Q: The target is a cupin domain-containing protein from bacteria, and the binder is a nanobody, numbered sequentially along the chain.
Target sequence: MPHSIAADARHETGHIFAPSGHATDQELIEILASHDGMRIERIVSHGQCSPDGFWYDQDEDEWVLLLSGAAAIAFACDESLQELKPGDYLLIPAGKRHRVAWTSPQEATVWLAIFSSQPLIATKQAEK
Starting nanobody: EVQLVESGGGLVQAGGSLRLSCVASGIGANSNIAAWYRQPPGNERDWVATINYRGTLYADSVKGRFTVSRDNAKNTLYLQMNSLEPEDTATYYCWDSYRYIWGQGTLVTVSS

A model of the two together, with the target as the first chain:
Amino acid sequence: MPHSIAADARHETGHIFAPSGHATDQELIEILASHDGMRIERIVSHGQCSPDGFWYDQDEDEWVLLLSGAAAIAFACDESLQELKPGDYLLIPAGKRHRVAWTSPQEATVWLAIFSSQPLIATKQAEK
Amino acid sequence: EVQLVESGGGLVQAGGSLRLSCVASGIGANSNIAAWYRQPPGNERDWVATINYRGTLYADSVKGRFTVSRDNAKNTLYLQMNSLEPEDTATYYCWDSYRYIWGQGTLVTVSS
Repeated sequence: MPHSIAADARHETGHIFAPSGHATDQELIEILASHDGMRIERIVSHGQCSPDGFWYDQDEDEWVLLLSGAAAIAFACDESLQELKPGDYLLIPAGKRHRVAWTSPQEATVWLAIFSSQPLIATKQAEK
Repeated sequence: EVQLVESGGGLVQAGGSLRLSCVASGIGANSNIAAWYRQPPGNERDWVATINYRGTLYADSVKGRFTVSRDNAKNTLYLQMNSLEPEDTATYYCWDSYRYIWGQGTLVTVSS
């Protein structure tokens, strides 16, 4: 017999806005899929932000999309503040120092983040 | 949920040493105890040290005296404090950068 249940991979489904049931004083972090070099995370914030003096400096590329809520990310290199609304995304290269300046204290902020130990190649170019 | 518990604080004379520990406990594949902060009596919480993939970073006031290190197998962050000064008196907190949570704090008192 050429096929069995074990040979047919099962698909997985979920809903990024599914209620977590958590009213939390910490971020919810859920790994949705992963392999040794990459992971996909659902992150839910409720007003959390980086404390003064803390900067992320990570050895993975991070592609992150804000799906609902509101937030801002600050970058150390030029002190710029990137405000994010639903639908906004950014690619933070490994080694680029950043911090979460704020997340909305009034609503859940839902993020989809992809972390990769191998470089992610941006296909969108900024043009002047 | 993940909880952070600091330990190792106490009373020490100026010039002395202490080693602080911060242990993450609970269910959490995504915890990252990344930093030490301190809150002097009556003051704001100040950054002390960060550990990341490049290594370690320190506030100017503690460089050369404090060393942060981490044991990932034990989910434990350490702060070795040498040549302590009365101005190092504070409650010391660890902070987790994935969960955005603080430990309960451990008091360090440095007498002159």
Both the structures and the binding verdicts here are computed, and none has been measured in a laboratory. The first mutation is L57E, in CDR2. Leu57 has no steady contact with the target. How does swapping it for glutamate change affinity?

A: It probably raises it, according to the prediction. The new Glu57 forms a salt bridge with the target's Arg97, where leucine has no steady partner. The likely reason is charge: an acid suits a spot within reach of an arginine. L57E is carried forward, and this design becomes the current lead.

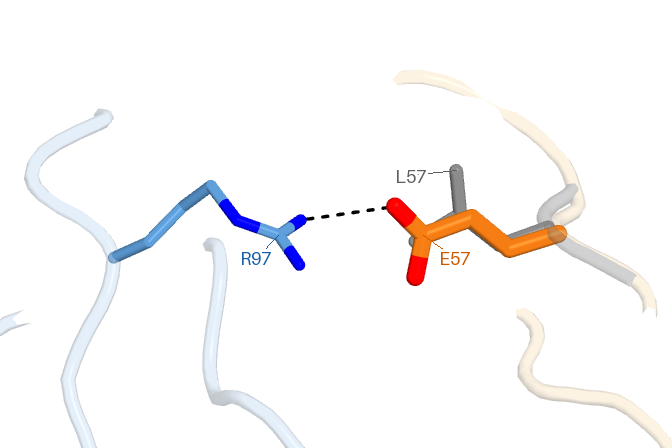
Close-up of L57E, with the old side chain in gray, the new one in orange and the target's Arg97 in blue. In every panel, a dashed line is a polar contact in that particular model; the discussion ignores those that don't recur across predictions.

Q: Next is Y53L, also in CDR2. In the current lead, Tyr53 lies against the target's Asp57, Gln58 and Asp59. Is the leucine version a better binder, a worse one, or equivalent?

A: Equivalent, as far as the model can tell. Leu53 keeps only Asp59, while the neighboring Arg54 picks up a contact with the target's Gly95. That gain may offset some of the lost tyrosine contact, though this is an inference. The current lead stays as it is, with Tyr53.

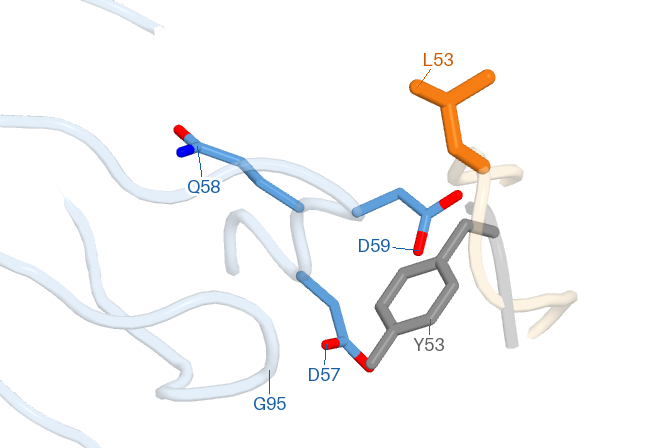
Close-up of Y53L, with the target's Asp57, Gln58, Asp59 and Gly95 drawn.

Q: Now S97I, in CDR3. Ser97 sits against the target's Phe54 and Tyr56, and its backbone hydrogen-bonds to Tyr56. If I'm deciding whether to order this variant, should I expect it to bind better or worse than the current lead?

A: Worse; predicted binding drops by a large margin. The model finds no dependable placement for the variant on the target, so there are no new contacts to read. Isoleucine is much bulkier than serine, and a likely explanation is that this close-packed spot lacks room for it. Ser97 stays.

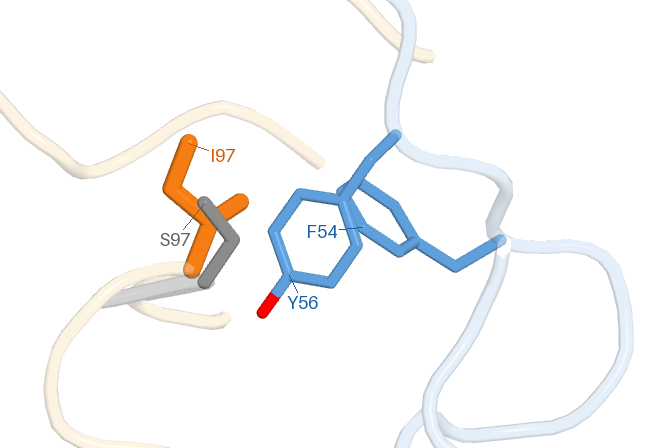
Close-up of S97I, with the target's Phe54 and Tyr56 drawn.

Q: What about S97W at the same position? Serine's contacts are unchanged: Phe54, Tyr56 and the backbone hydrogen bond to Tyr56. What consequence does tryptophan have for binding?

A: Binding becomes much weaker in the prediction. Once again the complex can't be placed with confidence, so nothing can be said about where Trp97 would land. Tryptophan could in principle stack on the target's aromatic residues, but its size probably counts against it here, as isoleucine's may. The current lead keeps Ser97.

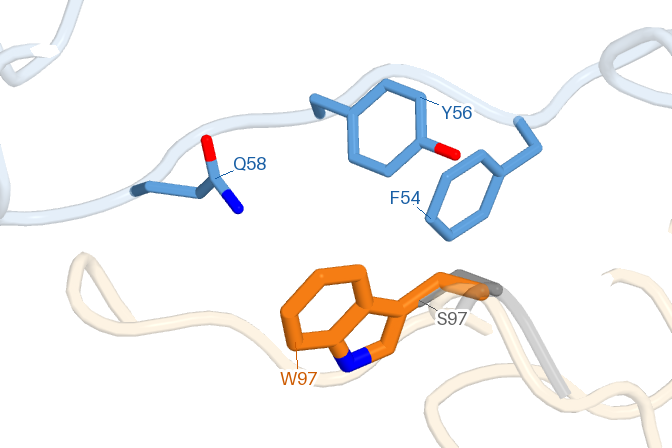
Close-up of S97W, with the target's Phe54, Tyr56 and Gln58 drawn.

Q: Back to CDR2 with Y53I. Tyr53 touches the target's Asp57, Gln58 and Asp59. How does isoleucine there change affinity?

A: It probably leaves it unchanged, by the model's estimate. Ile53 still rests against Gln58 and Asp59 but gives up Asp57, and Arg54 again gains contact with Gly95. Together with the leucine result, this suggests that an aromatic ring isn't essential at position 53. The mutation isn't adopted.

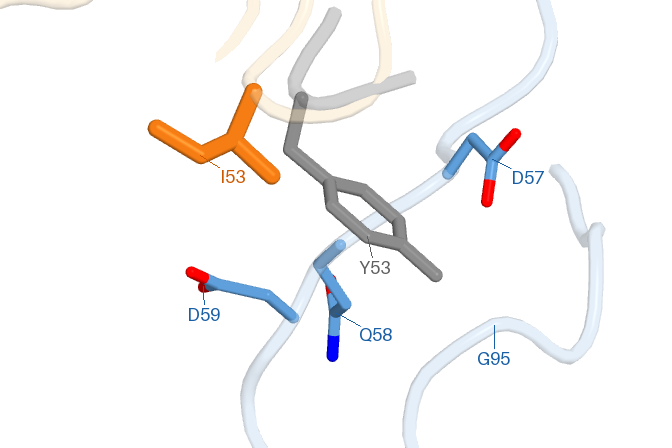
Close-up of Y53I, with the target's Asp57, Gln58, Asp59 and Gly95 drawn.

Q: The next design changes two CDR3 residues at once, Y98P + Y100Q. Tyr98 lies against the target's Ile29. Tyr100 contacts Glu27, Gln48, Cys49 and Tyr56, and also hydrogen-bonds to Tyr56. Better binder, worse binder, or equivalent?

A: Worse binder, and the predicted loss is large. No trustworthy pose emerges, so the fate of the individual contacts is unknown. Proline can restrict a loop's shape, and glutamine gives up an aromatic ring. Either change could be responsible, and this design can't separate them. Both tyrosines stay in the current lead.

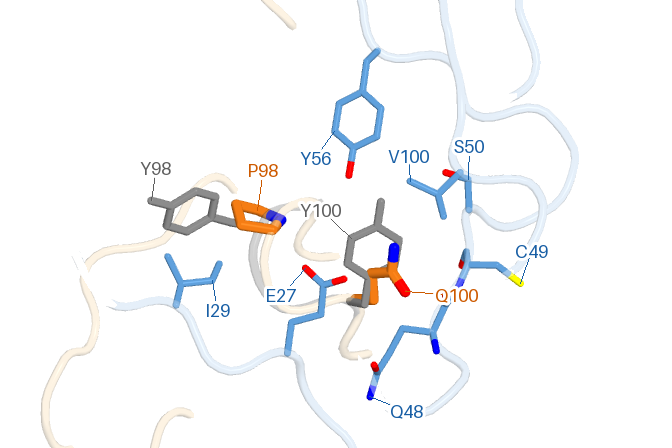
Close-up of Y98P + Y100Q, laid onto the earlier design's pose, with the target's Glu27, Ile29, Gln48, Cys49, Ser50, Tyr56 and Val100 drawn.

Q: Then Y100K on its own. Tyr100 has the same contacts as before: Glu27, Gln48, Cys49 and Tyr56, with the hydrogen bond to Tyr56. Would this variant be worth ordering over the current lead, or does it bind worse?

A: Worse; binding is predicted to fall sharply. The model can't settle on how the lysine variant would sit. Lysine might seem a match for the target's Glu27, but it also replaces a broad aromatic surface with a flexible charged chain, which probably suits the rest of this pocket poorly. Tyr100 remains.

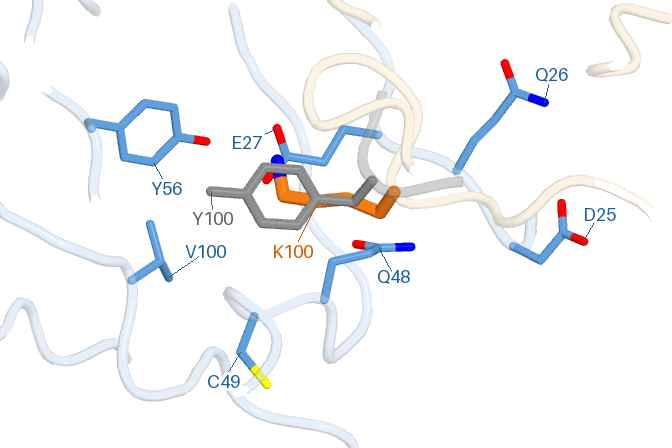
Close-up of Y100K, laid onto the earlier design's pose, with the target's Asp25, Gln26, Glu27, Gln48, Cys49, Tyr56 and Val100 drawn.

Q: R54Y comes next, in CDR2. Arg54 touches the target's Asp57 and forms a salt bridge with it. What consequence does tyrosine have for binding?

A: None that the prediction can detect; binding stays about the same. Tyr54 contacts Asp57, Gln58, Asp59 and Gly95, while the binder's Tyr53 lets go of Gln58. The broader contact of the tyrosine may make up for the missing salt bridge. Arg54 stays in the current lead.

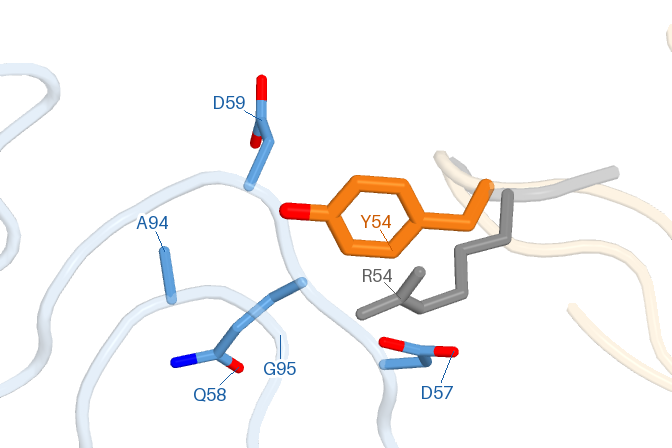
Close-up of R54Y, with the target's Asp57, Gln58, Asp59, Ala94 and Gly95 drawn.

Q: Y53F removes just the hydroxyl from Tyr53, which touches Asp57, Gln58 and Asp59 on the target. How does that change affinity?

A: It probably doesn't, on the model's reading. Phe53 keeps Gln58 and Asp59 and loses Asp57. The hydroxyl therefore seems to matter little, which fits the results for leucine and isoleucine, since both lack it too. The current lead still carries Tyr53.

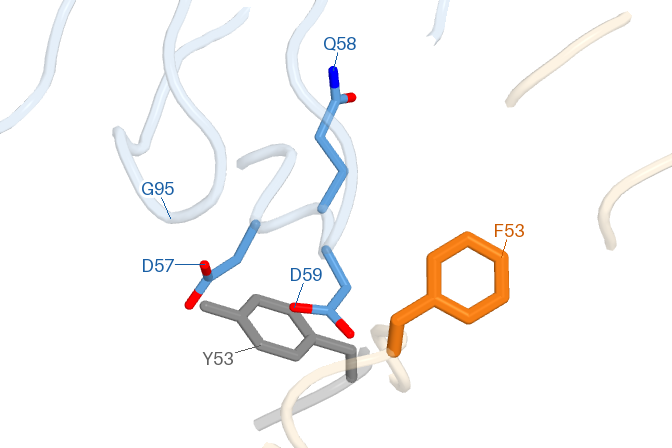
Close-up of Y53F, with the target's Asp57, Gln58, Asp59 and Gly95 drawn.

Q: Moving to CDR1, A34I enlarges a small residue that rests on the target's Phe54. Better, worse, or equivalent?

A: A much worse binder, in the prediction. The model has no reliable pose to offer, so any contacts made by Ile34 can't be described. Alanine and isoleucine are both nonpolar, so polarity is an unlikely culprit. The added bulk is the more plausible one. Ala34 is kept.

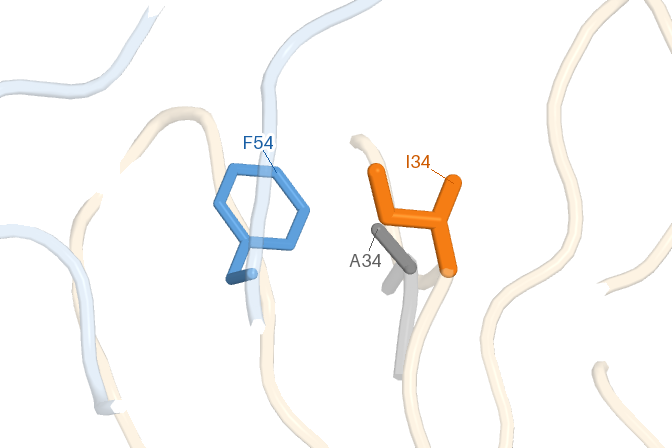
Close-up of A34I, with the target's Phe54 drawn.

Q: Another pair: Y53G + Y100M, one change in CDR2 and one in CDR3. Tyr53 contacts Asp57, Gln58 and Asp59. Tyr100 contacts Glu27, Gln48, Cys49 and Tyr56, and hydrogen-bonds to Tyr56. Does this variant bind better or worse than the current lead?

A: Better; predicted binding improves. Gly53 has only faint contact with Asp57 and Asp59. Met100 keeps Glu27, Gln48 and Cys49, adds Val100, and gives up Tyr56 along with its hydrogen bond. Elsewhere, Ala35 now meets Phe54, and Arg54 reaches Gln58 and Gly95. Methionine's nonpolar chain plausibly suits Val100, but the two mutations come together, so neither can claim the gain. Both are carried forward, and the current lead now has L57E, Y53G and Y100M.

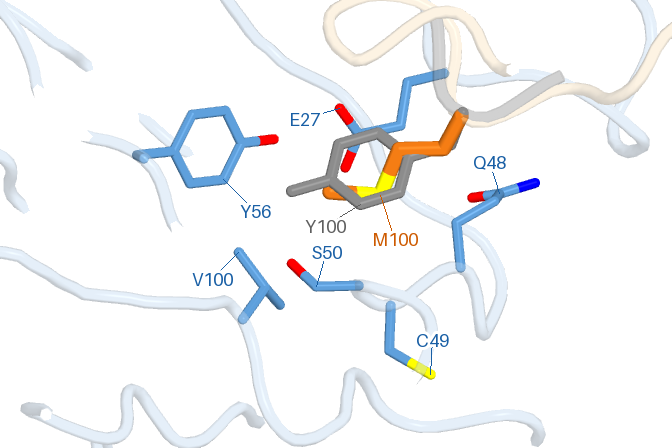
Close-up of Y100M, with the target's Glu27, Gln48, Cys49, Ser50, Tyr56 and Val100 drawn.

Q: S31L is in CDR1, where Ser31 has no steady contact with the target. What consequence does the mutation have for binding?

A: Binding becomes stronger, the model predicts. Leu31 makes no steady contact of its own, but its surroundings change. The binder's Ile33 now packs against Phe54 and Tyr56, and the side chain of Asn52 hydrogen-bonds to the backbone of the target's Trp55. In exchange, Ala34 and Ala35 lose their contact with Phe54. The effect looks indirect, and the contacts don't show how leucine causes it. S31L joins the current lead.

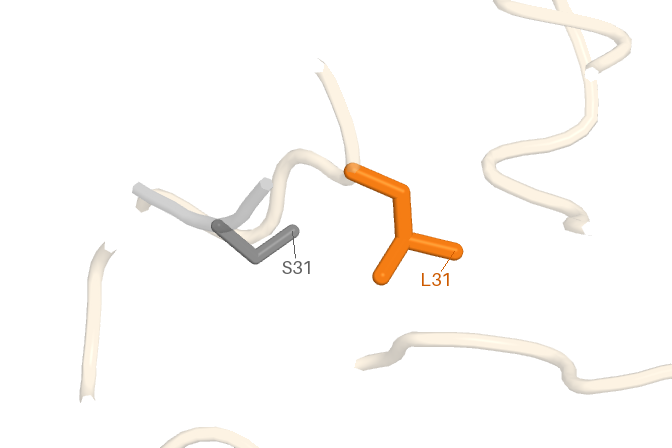
Close-up of S31L, with the old binder laid onto the new pose and no target residue close enough to be drawn.

Q: E57I revisits the first position. The binder's Glu57 holds a salt bridge with the target's Arg97, although it also sits near the target's Asp57, which has the same charge. How does isoleucine change affinity?

A: It probably lowers it, according to the prediction. Ile57 has only marginal contact with Arg97. The binder's Gly53 also loses a backbone-to-backbone hydrogen bond with Asp57, and Tyr98 loses contact with Glu41. An uncharged side chain can't pair with arginine, which is the likely reason and agrees with the gain from L57E. Glu57 stays.

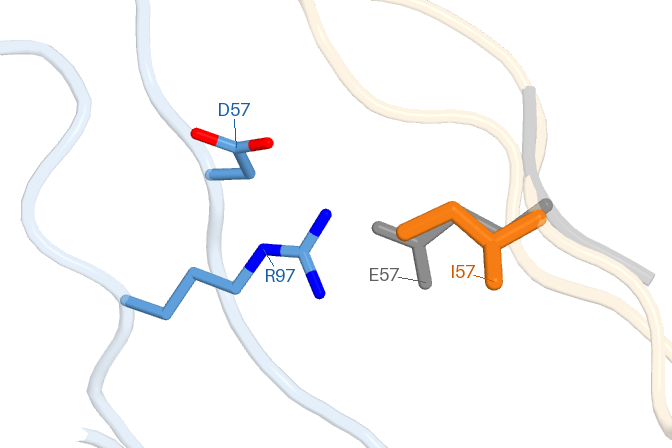
Close-up of E57I, with the target's Asp57 and Arg97 drawn.

Q: S97V tries a smaller branched side chain than isoleucine in CDR3. Ser97 still touches Phe54 and Tyr56, with its backbone hydrogen-bonded to Tyr56. Better binder, worse binder, or equivalent?

A: Worse binder, by a wide predicted margin. As with isoleucine and tryptophan, the model can't place the variant with any confidence. All three replacements are larger and less polar than serine, so the site probably favors something small, and perhaps polar. The two properties can't be told apart from these variants. Ser97 is retained.

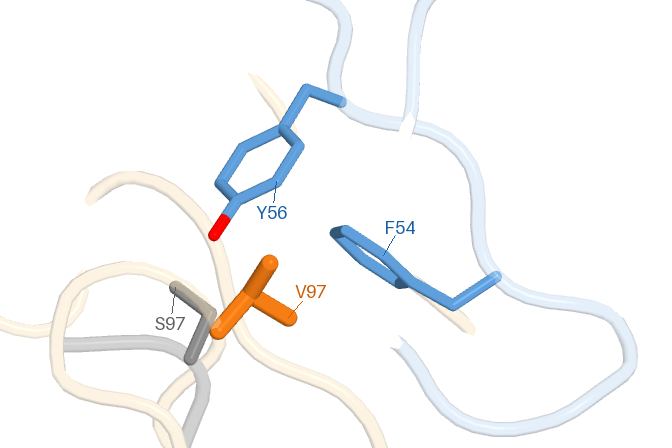
Close-up of S97V, with the target's Phe54 and Tyr56 drawn.

Q: I33E puts a charge in CDR1, where Ile33 packs against Phe54 and Tyr56 in the current lead. Is it worth ordering, or does it bind worse?

A: Worse; the model expects binding to drop. Glu33 grazes Tyr56 and Gln58 and no longer meets Phe54. Asn52 loses its contact with Tyr56 and its side-chain hydrogen bonds to the backbones of Trp55 and Asp57. Ala35 gains Phe54 and Met100 gains Tyr56, apparently without making up the difference. A charged side chain is probably a poor match for a spot lined by aromatic residues. Ile33 stays.

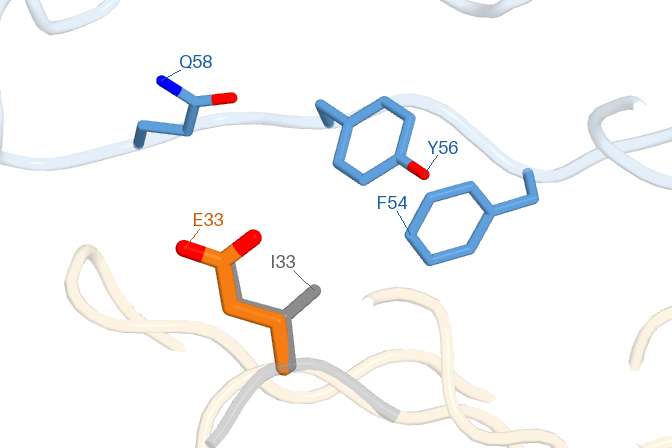
Close-up of I33E, with the target's Phe54, Tyr56 and Gln58 drawn.

Q: Perhaps an aromatic residue behaves differently. I33Y again replaces the isoleucine that packs on Phe54 and Tyr56. What consequence does it have for binding?

A: Binding becomes weaker in the prediction. Tyr33 lies against Gln58 instead of Phe54 and Tyr56. Ala35 picks up Phe54, while Asn52 loses its contact with Tyr56. The ring is larger than isoleucine's side chain and may not fit in the same place. The mutation is left out.

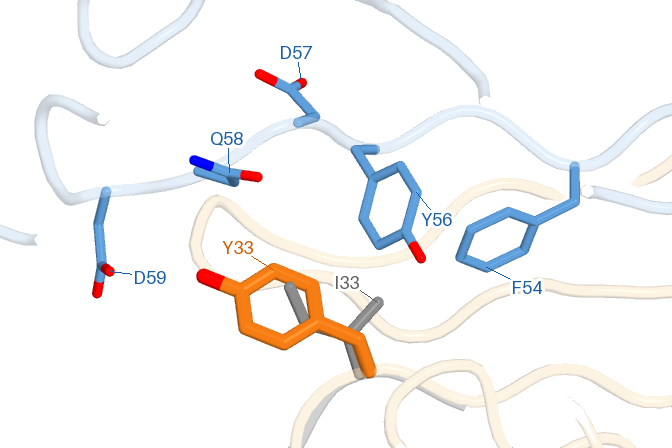
Close-up of I33Y, with the target's Phe54, Tyr56, Asp57, Gln58 and Asp59 drawn.

Q: R54K + I101Y pairs a CDR2 change with a CDR3 change. Arg54 now contacts Asp57, Gln58, Asp59 and Gly95, with a salt bridge and a backbone-to-backbone hydrogen bond to Asp57. Ile101 touches Gln26. How does the pair change affinity?

A: It probably lowers it, by the model's account. Lys54 keeps the backbone hydrogen bond and contact with Asp57, but loses the salt bridge and the other three residues. Tyr101 holds Gln26 and adds Asp25. The thinner contact at position 54 is a reasonable suspect, but the design doesn't isolate it from I101Y. Neither mutation is adopted.

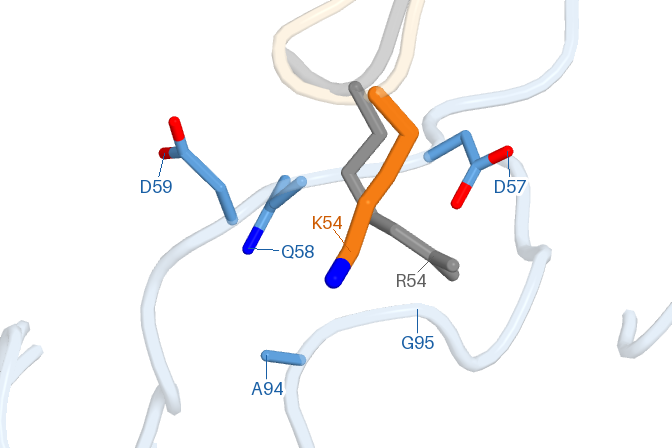
Close-up of R54K, with the target's Asp57, Gln58, Asp59, Ala94 and Gly95 drawn.

Q: I33F keeps the ring of the tyrosine variant but drops its hydroxyl. Ile33 packs on Phe54 and Tyr56. Better, worse, or equivalent?

A: A worse binder, the prediction says. Phe33 also ends up against Gln58, and Ala35 again takes over Phe54. Asn52 loses Tyr56 and its hydrogen bonds to the backbones of Trp55 and Asp57. Since phenylalanine is nonpolar, tyrosine's hydroxyl is unlikely to be the main problem there, and the size or shape of the ring is a better guess. Ile33 remains in the current lead.

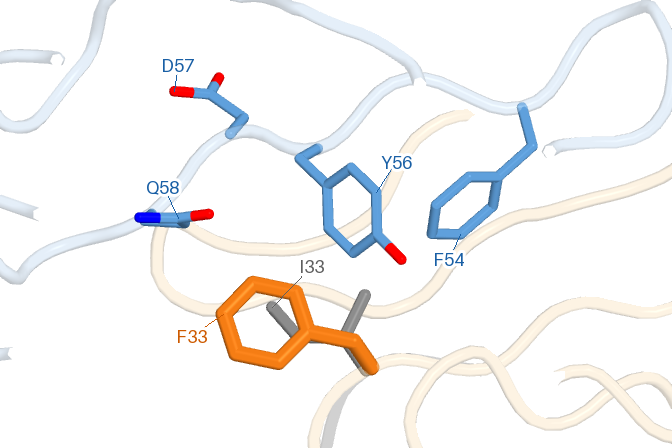
Close-up of I33F, with the target's Phe54, Tyr56, Asp57 and Gln58 drawn.

Q: Last is A35L, in CDR1. Ala35 has only slight contact with Phe54. Does the leucine variant bind better or worse than the current lead?

A: Worse; predicted binding falls steeply. No pose can be trusted, so Leu35's surroundings are unknown. As at position 34, a small nonpolar residue gives way to a larger one, and crowding is the likeliest cause. Ala35 stays.

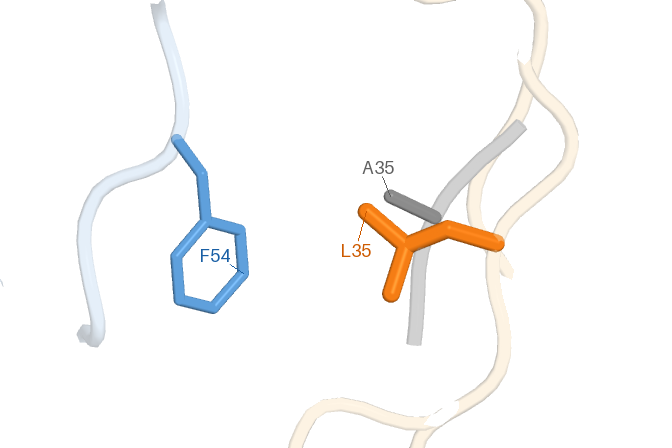
Close-up of A35L, with the target's Phe54 drawn.

Q: So which design comes out on top?

A: The one carrying S31L, Y53G, L57E and Y100M. It is predicted to bind far better than the starting nanobody, and its modelled interface is a confident one.
Final nanobody: EVQLVESGGGLVQAGGSLRLSCVASGIGANLNIAAWYRQPPGNERDWVATINGRGTEYADSVKGRFTVSRDNAKNTLYLQMNSLEPEDTATYYCWDSYRMIWGQGTLVTVSS

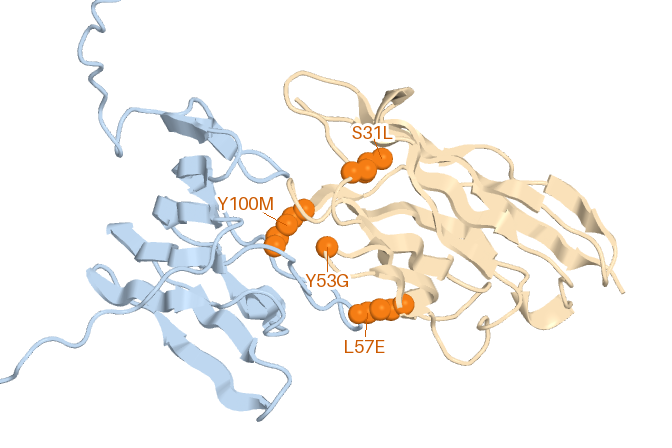
The whole final complex, with the target in pale blue, the binder in pale orange and the side chains that differ from the start as orange spheres.

Q: What does this target want from a binder?

A: The predictions favor matching each part of the surface in size and charge. At binder position 57, they favor an acid that can pair with the target's Arg97; leucine and isoleucine both fare worse there.

Around the target's Phe54 and Tyr56, fit seems to matter most. Position 33 favors isoleucine over glutamate, tyrosine and phenylalanine. Positions 34 and 35 favor alanine, and the one larger residue tried at each is predicted to be very costly. Position 97 favors serine over valine, isoleucine and tryptophan, so bulky nonpolar replacements are best avoided there.

Position 100 faces Glu27, Gln48, Cys49 and Val100. Tyrosine and methionine both work in the model, and lysine doesn't. Glutamine appears only alongside Y98P, so its own effect is open, as is methionine's exact share of the gain it came with.

Position 53 is forgiving: leucine, isoleucine and phenylalanine all match tyrosine, and glycine is accepted alongside Y100M. At position 54, next to the target's Asp57, arginine offers a salt bridge, yet tyrosine does about as well in an earlier lead. Lysine is in doubt because it was tried only with I101Y.

Position 31 is a reminder that a residue without steady target contact can still matter, here with leucine favored over serine. Other contacts, such as those of Tyr37, Asn52 and Trp95, appear in the final model but were never varied, so their importance remains untested even computationally.